Student: The target is a putative quinol monooxygenase from Pseudomonas: MFIEGVSTIHIQAAPDHHYELGVRLENIIEDFGAHPDCASYFVSRCTIDLDVWVVSSHWTTYAAMERHFTDPSLGRFMDLLASRAVRRIEFNSFFNKHSGHAVSLIGREAL

The starting binder is a nanobody, numbered sequentially: QVQLQESGGGSVQPGGSLTLSCAASGYIGSILQIGWFRQAPGKENEGVAAIVIRNGFTTYADSVKGRFTISRDNAKDTVYLRMNSLKPEDTAIYYCASTRYMSVDEEDYDYWGQGTQVTVSS

Here is the predicted structure of the unmutated complex.
Amino acid sequence: MFIEGVSTIHIQAAPDHHYELGVRLENIIEDFGAHPDCASYFVSRCTIDLDVWVVSSHWTTYAAMERHFTDPSLGRFMDLLASRAVRRIEFNSFFNKHSGHAVSLIGREAL
Amino acid sequence: QVQLQESGGGSVQPGGSLTLSCAASGYIGSILQIGWFRQAPGKENEGVAAIVIRNGFTTYADSVKGRFTISRDNAKDTVYLRMNSLKPEDTAIYYCASTRYMSVDEEDYDYWGQGTQVTVSS
Repeated sequence: MFIEGVSTIHIQAAPDHHYELGVRLENIIEDFGAHPDCASYFVSRCTIDLDVWVVSSHWTTYAAMERHFTDPSLGRFMDLLASRAVRRIEFNSFFNKHSGHAVSLIGREAL
Repeated sequence: QVQLQESGGGSVQPGGSLTLSCAASGYIGSILQIGWFRQAPGKENEGVAAIVIRNGFTTYADSVKGRFTISRDNAKDTVYLRMNSLKPEDTAIYYCASTRYMSVDEEDYDYWGQGTQVTVSS
């Protein structure tokens, strides 16, 4: 199985909510991993900083990953902010260095 | 480096409307979210509204919900705050700010505009 894209969602839990956040994150992503081009989608907790969680996903096509992270269903993460369960959320996407893909953005060139 | 420039502030009567603009330049590809904050004389800074640039998701403070609308024009690298049904308590300096996070806390915003004054008085 070849992975073209990797995503991480770094989540800083609010202190009063770190017990329940894992269940909420699992509920948010419940059906995301069923996508045909999604190889994995799971929740992890930092072993040193108990307020830190990461939602990781691996994708066989980069385009499917990009579409997923612009989809309205990602709004479920905004509910965590609205309920003050989290302090901040950081989204990062990466392409596999060996995929041969280039990301074309306004004002950018493939390296 | 990101640079933000507000415009559109001014004076209006209660019930009036204004639209603020926040033009972004520099390394704008690093921006996930732009937010509006306001500070009235003698008050703490208050988050007003925020928008996630890539997908258009918005949040609002309860005090402005239903009256204010945040929007984006990615072709112009500009975010707007349309303010309707303005009240004297909306009088403040309004700042736009940018962040690489999804957050409502001012401490997570890295770049700030200079501010634009909004005054609502009879």

Tutor: All structures and binding changes here are computer predictions, with nothing measured at the bench.

Student: What does Asn55Ser+Asp108Asn do to the nanobody?

Tutor: Asn55, in CDR2, grazes the target's Thr70, while Asp108, in CDR3, forms salt bridges with its Arg87 and Arg88. Predicted binding is about unchanged, so the starting design remains the current lead. The pose shifts, Ser55 brushes target Leu111, and Asn108 rests on Arg88 without the salt bridges. The binder's Phe57 also reaches target Met78, which may compensate.

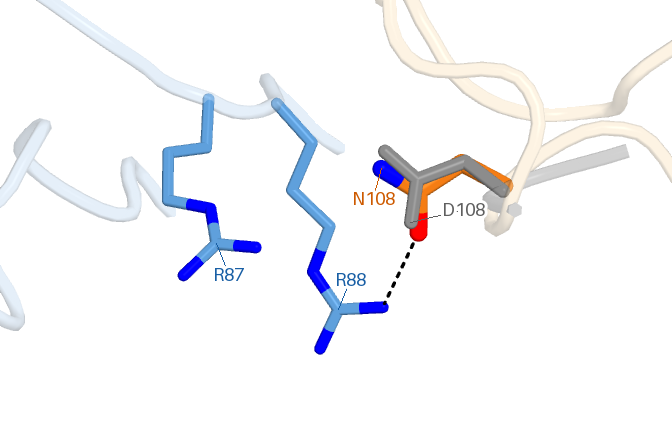
Asp108Asn beside target Arg87 and Arg88, with the old side chain gray, the new one orange and target residues blue. Only one of the repeated predictions is pictured each time, with dashes for its possible hydrogen bonds; some don't hold up in repeat predictions, and the text doesn't count them.

Student: What about Asp105Glu?

Tutor: Asp105, in CDR3, pairs with the target's Arg87. The prediction is essentially level, and the swap is not kept. Glu105 retains the charge but only skims Arg87, suggesting that this salt bridge is dispensable here.

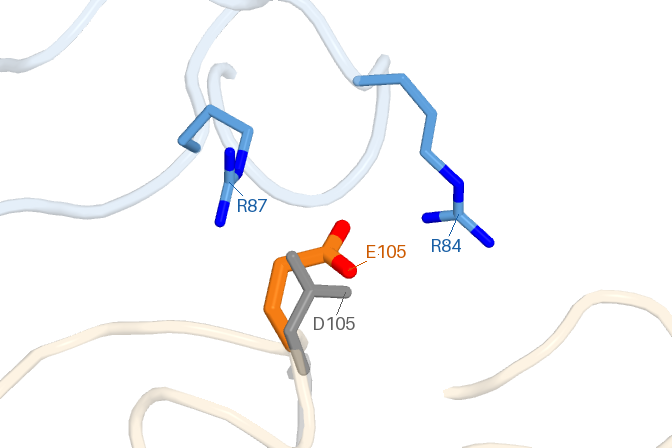
Asp105Glu with target Arg84 and Arg87.

Student: And Tyr101Ile?

Tutor: Tyr101, also in CDR3, lies against Arg88 and Glu90 on a target strand. This is a predicted loss. The complex cannot be placed with confidence, so the new contacts are unknown. A flat ring may cover those long side chains better than a short, branched one.

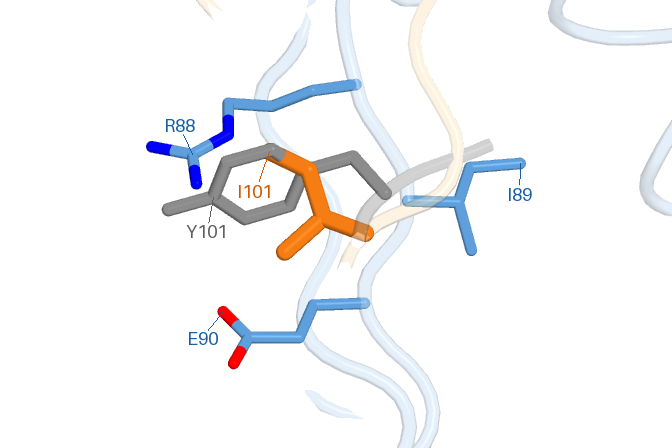
Tyr101Ile with target Arg88, Ile89 and Glu90.

Student: How does Phe57Leu fare?

Tutor: Phe57, in CDR2, sits against Pro72, Leu74 and Gly75 in a helical stretch of the target. The swap brings a predicted gain and becomes the current lead. Leu57 keeps Leu74 and Gly75 but leaves Pro72, and the binder's Met102 comes off target Leu81. Reduced contact doesn't explain a gain, though leucine may fit the helix surface more easily.

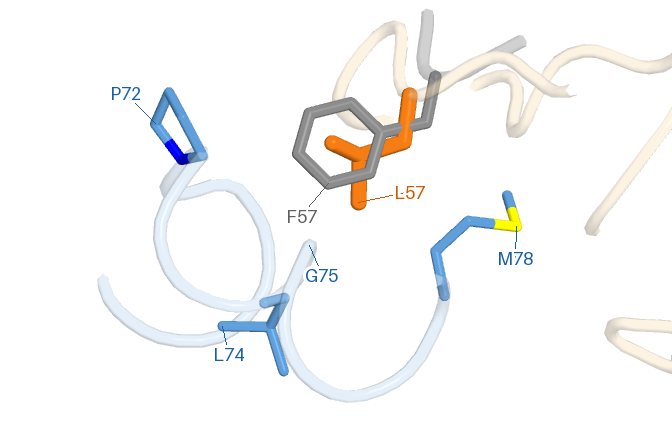
Phe57Leu with target Pro72, Leu74, Gly75 and Met78.

Student: What happens with Val52Tyr?

Tutor: Val52, in CDR2, only just reaches the target's Met78. A loss is predicted. Tyr52 brushes Phe69, Leu74, Met78 and Phe91 without settling against them. The binder's Val104 loses target Leu81, while its Ala24, Ile31 and Asn74 meet Leu111 at the target's tail. The bulky ring probably disturbs how the binder sits.

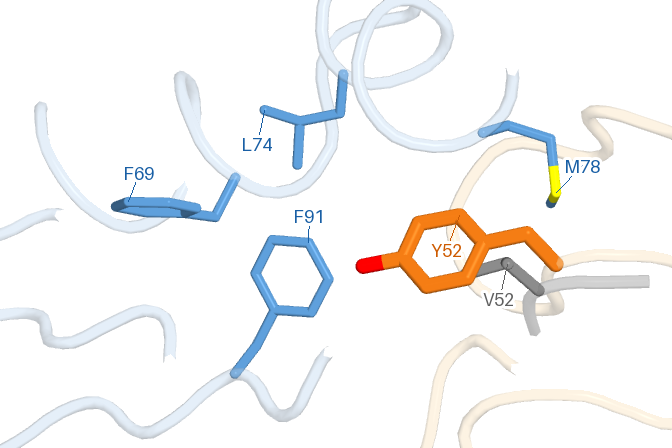
Val52Tyr with target Phe69, Leu74, Met78 and Phe91.

Student: Is Met102Leu tolerated?

Tutor: Met102, in CDR3, nestles among the target's Met78, Ile89 and Phe91, and its backbone hydrogen-bonds to that of Ile89. The predicted loss is large, and no reliable pose emerges. Leucine is also hydrophobic, so shape is the likely issue: methionine's longer, unbranched chain can bend into the space between helix and strand.

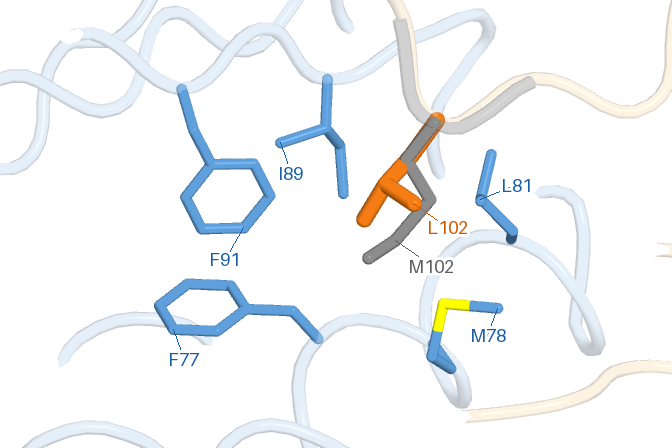
Met102Leu with target Phe77, Met78, Leu81, Ile89 and Phe91.

Student: What comes of Leu32Tyr+Asp108Tyr?

Tutor: Leu32, in CDR1, has a glancing contact with target Phe91, and Asp108 pairs with target Arg87 and Arg88. Together the swaps give a predicted gain, and both enter the current lead. Tyr32 packs against Phe91 and Tyr108 against both arginines, while the binder's Leu57 and Met102 recover Pro72 and Leu81. Aromatic rings suit both another ring and arginine's flat, charged end, but neither swap can be credited alone.

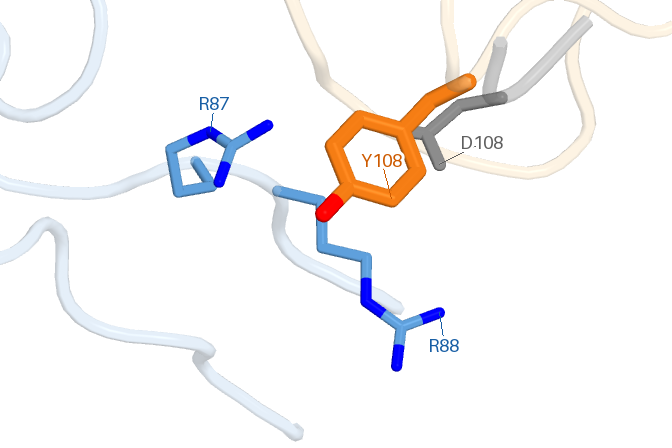
Asp108Tyr with target Arg87 and Arg88.

Student: How does Val52Tyr do on this background?

Tutor: Val52 still lies at the fringe of target Met78. This time the predicted loss is large. Tyr52 does press on Phe91, and the binder's Leu57 and Asp77 pick up target Met78 and Leu111. However, Leu57 leaves Pro72 and the binder's Met102 leaves Phe77. The ring seems to win its contact by unsettling its neighbors.

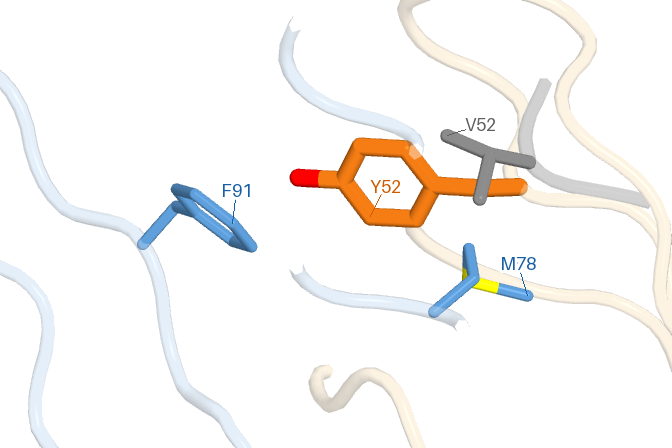
Val52Tyr with target Met78 and Phe91.

Student: What about Arg100Phe+Tyr108Gln?

Tutor: In CDR3, Arg100 lightly touches target Glu90, and Tyr108 covers target Arg87 and Arg88. The pair produces a predicted loss. Phe100 finds no lasting partner, and Gln108 keeps only Arg88. Removing a positive charge near Glu90 or a ring over the arginines could each be responsible.

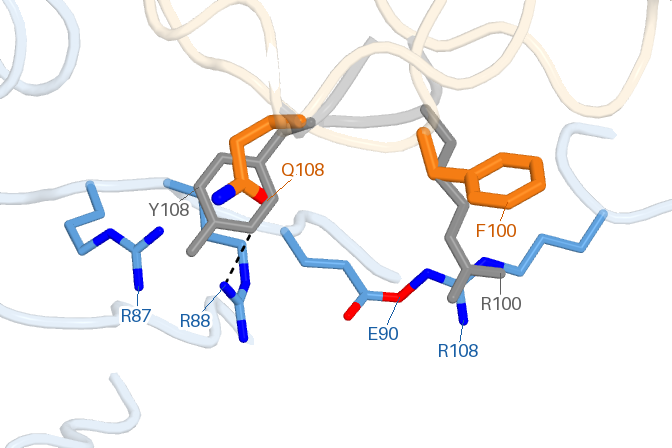
Arg100Phe+Tyr108Gln with target Arg87, Arg88, Glu90 and Arg108.

Student: And Gly29Ser+Tyr101Trp?

Tutor: Gly29, in CDR1, makes no consistent contact, whereas Tyr101 now spans the target's Arg88, Ile89 and Glu90. The round ends in a predicted loss. Ser29 stays clear of the target, and Trp101 keeps Arg88 and Glu90 but misses Ile89. The larger ring may fit less well, although replacing glycine could also strain CDR1.

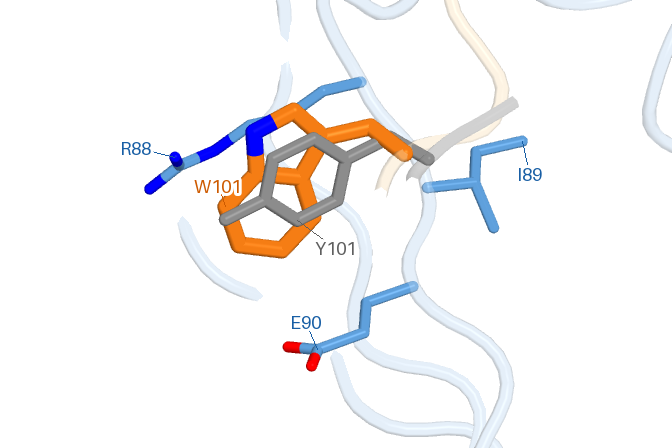
Tyr101Trp with target Arg88, Ile89 and Glu90.

Student: What does Ile28Thr+Val52Tyr+Asp105Glu give?

Tutor: Ile28, in CDR1, has no steady partner, Val52 grazes target Met78, and Asp105 now pairs with target Arg84. It gives a predicted loss. Thr28 remains unengaged, Tyr52 meets Phe91, and Glu105 forms a salt bridge with Arg87. The binder's Leu57 gains Met78 and its Val104 gains Arg84, but Tyr32 loses Phe91, Leu57 loses Pro72 and Met102 loses Phe77. Given its earlier showings, Tyr52 is the main suspect, apparently displacing Tyr32.

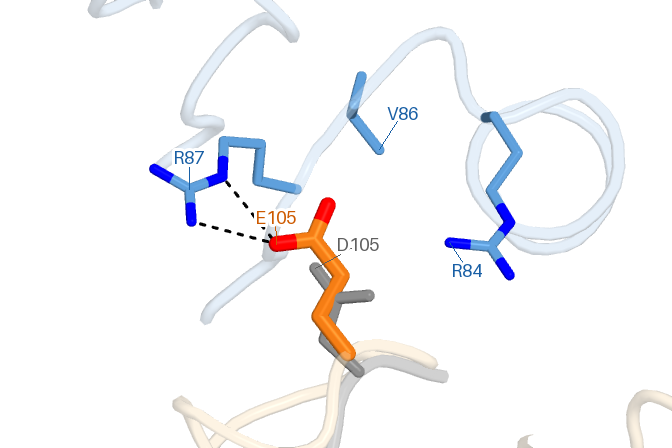
Asp105Glu with target Arg84, Val86 and Arg87.

Student: How about Leu57Tyr+Tyr101Trp+Met102Gly?

Tutor: Leu57 rests on the target's Pro72, Leu74 and Gly75, and Tyr101 on Arg88, Ile89 and Glu90. Met102 reaches its Phe77, Met78, Leu81, Ile89 and Phe91. A large predicted loss follows, with no trustworthy pose. Glycine would leave that hydrophobic hollow empty, which is a plausible cause, though the other swaps may contribute.

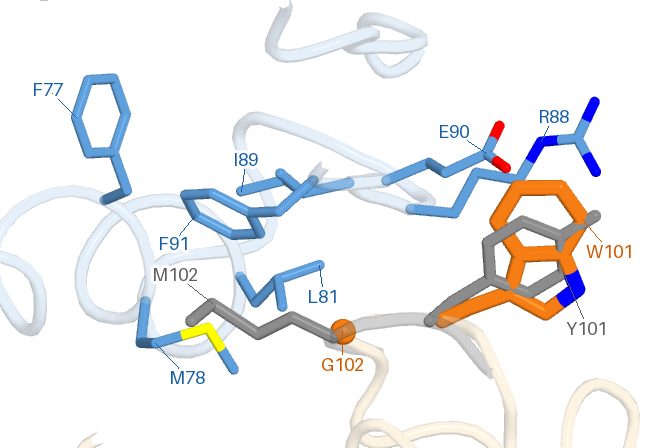
Tyr101Trp+Met102Gly with target Phe77, Met78, Leu81, Arg88, Ile89, Glu90 and Phe91.

Student: What is the effect of Arg54Leu+Tyr108Arg?

Tutor: Arg54, in CDR2, forms a salt bridge with target Glu66 and leans on Thr70, while Tyr108 lies over target Arg87 and Arg88. The result is a large predicted loss, and the binder's placement becomes uncertain. Leucine cannot pair with Glu66, and the binder's Arg108 would bring positive charge up to the target's arginines. Either could do the damage.

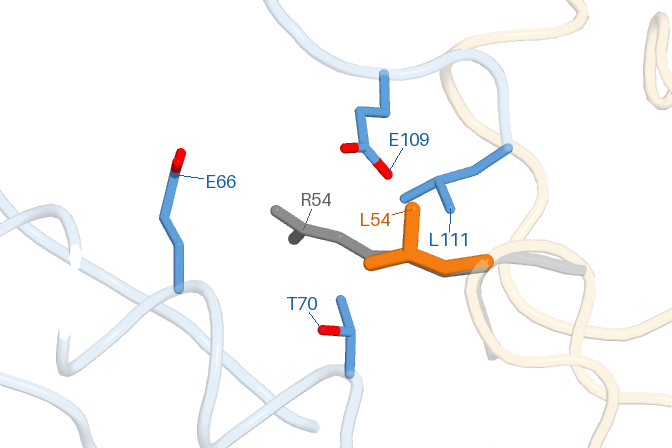
Arg54Leu, laid onto the earlier design's pose, with target Glu66, Thr70, Glu109 and Leu111.

Student: And Val104Leu?

Tutor: Val104, in CDR3, makes only faint contact with the target's Leu81. The swap registers as a predicted loss. Leu104 actually packs more fully against Leu81, so the contacts don't account for the result.

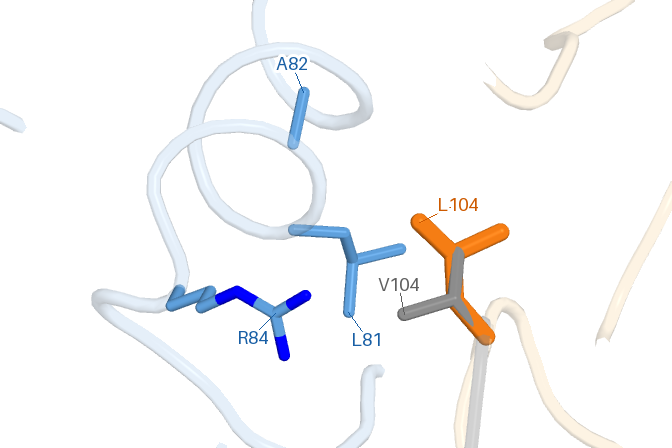
Val104Leu with target Leu81, Ala82 and Arg84.

Student: Where does Gly29Trp+Ser103Gln land?

Tutor: Gly29 has no regular partner. Ser103, in CDR3, hydrogen-bonds to the backbone of target Arg87 and sits against Arg88. The combination comes out as a predicted loss. Trp29 finds target Leu105, and Gln103 keeps the hydrogen bond but loses Arg88. The binder's Arg54 gains target Phe69 and Ser93, while Leu57 slips off Pro72 and Leu74. One or both larger side chains may be nudging the binder out of place.

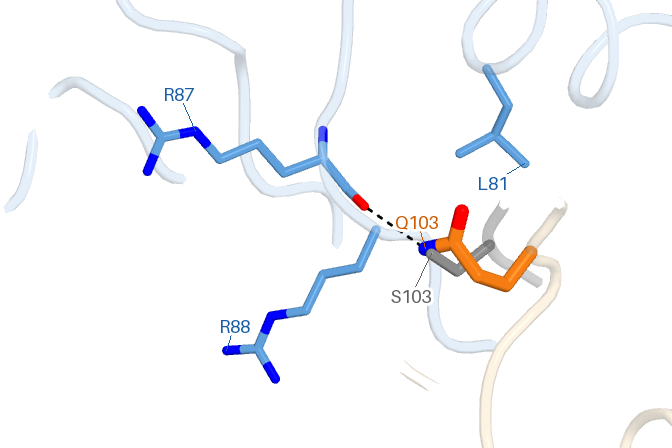
Ser103Gln with target Leu81, Arg87 and Arg88.

Student: What does Tyr101Lys do?

Tutor: Tyr101 lies along the target's Arg88, Ile89 and Glu90. Here the prediction is a large loss. Lys101 still touches Arg88 and Glu90, but it gives up Ile89 and forms no salt bridge with Glu90. It probably lacks the ring's broad surface, and its charge may be unwelcome beside Arg88.

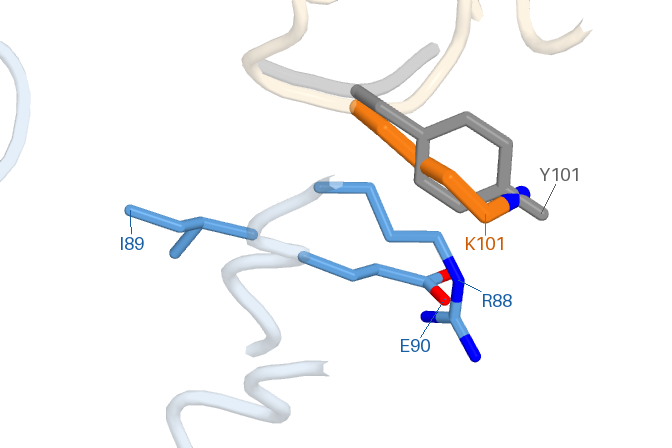
Tyr101Lys with target Arg88, Ile89 and Glu90.

Student: And Ile31Asn+Leu57Phe+Tyr101His?

Tutor: Ile31, in CDR1, has no stable contact. Leu57 sits on target Pro72, Leu74 and Gly75, and Tyr101 on target Arg88, Ile89 and Glu90. These swaps bring a large predicted loss and leave the pose unresolved. Phe57 undoes an earlier gain, and His101 offers a smaller, more polar ring at a sensitive position, but the blame cannot be divided.

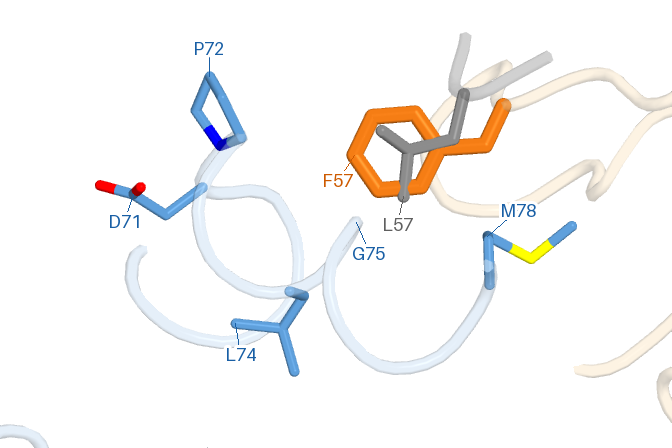
Leu57Phe with target Asp71, Pro72, Leu74, Gly75 and Met78.

Student: What happens with Ile28Thr+Gln33Met+Asp105Glu?

Tutor: Ile28 has no steady partner, Gln33 in CDR1 skims target Met78, and Asp105 pairs with target Arg84. This is a predicted gain, and all three swaps join the current lead. Thr28 stays unengaged, Met33 packs against Met78, and Glu105 lies along Arg87 in a salt bridge, though the binder's Leu57 lets go of Pro72. Met33 is an appealing explanation, since it puts a hydrophobic chain against a hydrophobic partner, but no variant tests it alone.

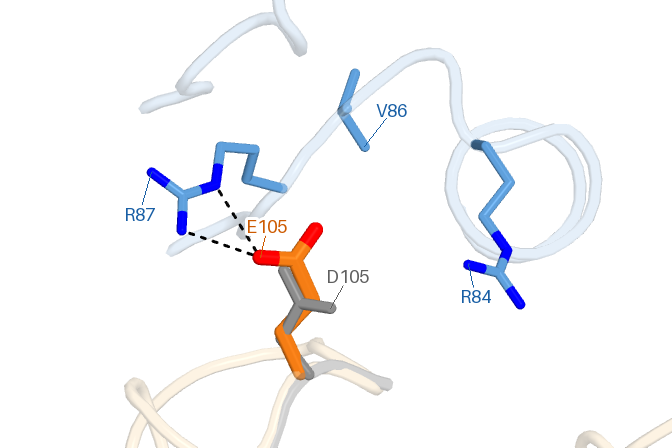
Asp105Glu with target Arg84, Val86 and Arg87.

Student: How does Val52Tyr+Val104Leu turn out?

Tutor: Val52 grazes the target's Met78, and Val104 its Leu81. The predicted loss is large. Tyr52 merely brushes Phe69 and Phe91, while Leu104 packs against Leu81. Each swap has already lost on its own, so both probably contribute.

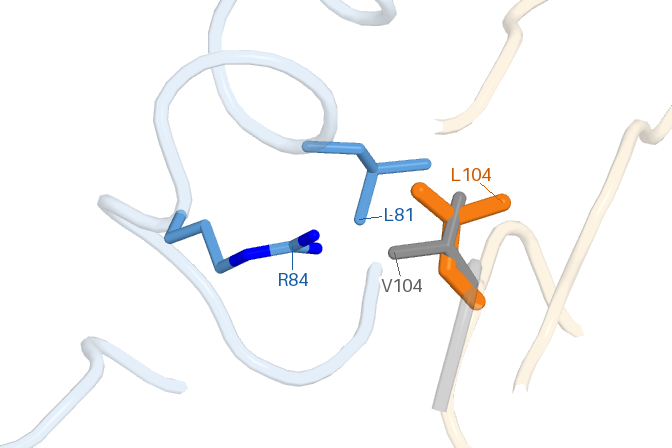
Val104Leu with target Leu81 and Arg84.

Student: Which design is best overall?

Tutor: It is the one carrying Ile28Thr+Leu32Tyr+Gln33Met+Phe57Leu+Asp105Glu+Asp108Tyr, a large predicted gain over the start, with a confidently modelled interface.

Its sequence is: QVQLQESGGGSVQPGGSLTLSCAASGYTGSIYMIGWFRQAPGKENEGVAAIVIRNGLTTYADSVKGRFTISRDNAKDTVYLRMNSLKPEDTAIYYCASTRYMSVEEEYYDYWGQGTQVTVSS

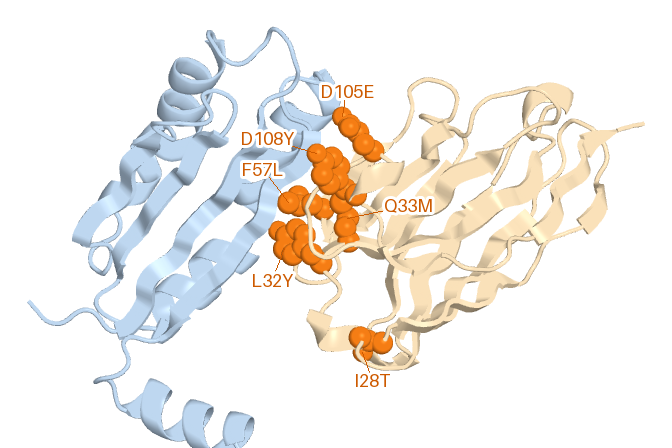
The whole final complex, with the target pale blue, the binder pale orange and the side chains that differ from the start as orange spheres.

Student: So what does this target want from a binder?

Tutor: The predictions favor a CDR3 that follows the target's strand from Arg87 to Phe91. At its center, a flexible, hydrophobic Met102 fills the space among Phe77, Met78, Leu81, Ile89 and Phe91, with a backbone hydrogen bond to Ile89. Beside it, Tyr101 covers Arg88 and Glu90, and a small, polar Ser103 bonds to the backbone of Arg87.

Around that core, the best design matches charges: the binder's Arg54 with target Glu66, Arg100 with Glu90, and Glu105 and Glu107 with Arg87. It also lays the binder's Tyr108 over Arg87 and Arg88, Tyr32 on Phe91, Met33 and Thr59 on Met78, and a compact Leu57 on Leu74 and Gly75. Of these, only Leu57 shows a predicted gain as a lone swap.

The predictions argue against replacing the binder's Tyr101 or Met102 and against enlarging Val52 or Val104, even when that adds contact. Less certainly, they disfavor positive charge facing the target's Arg87 and Arg88.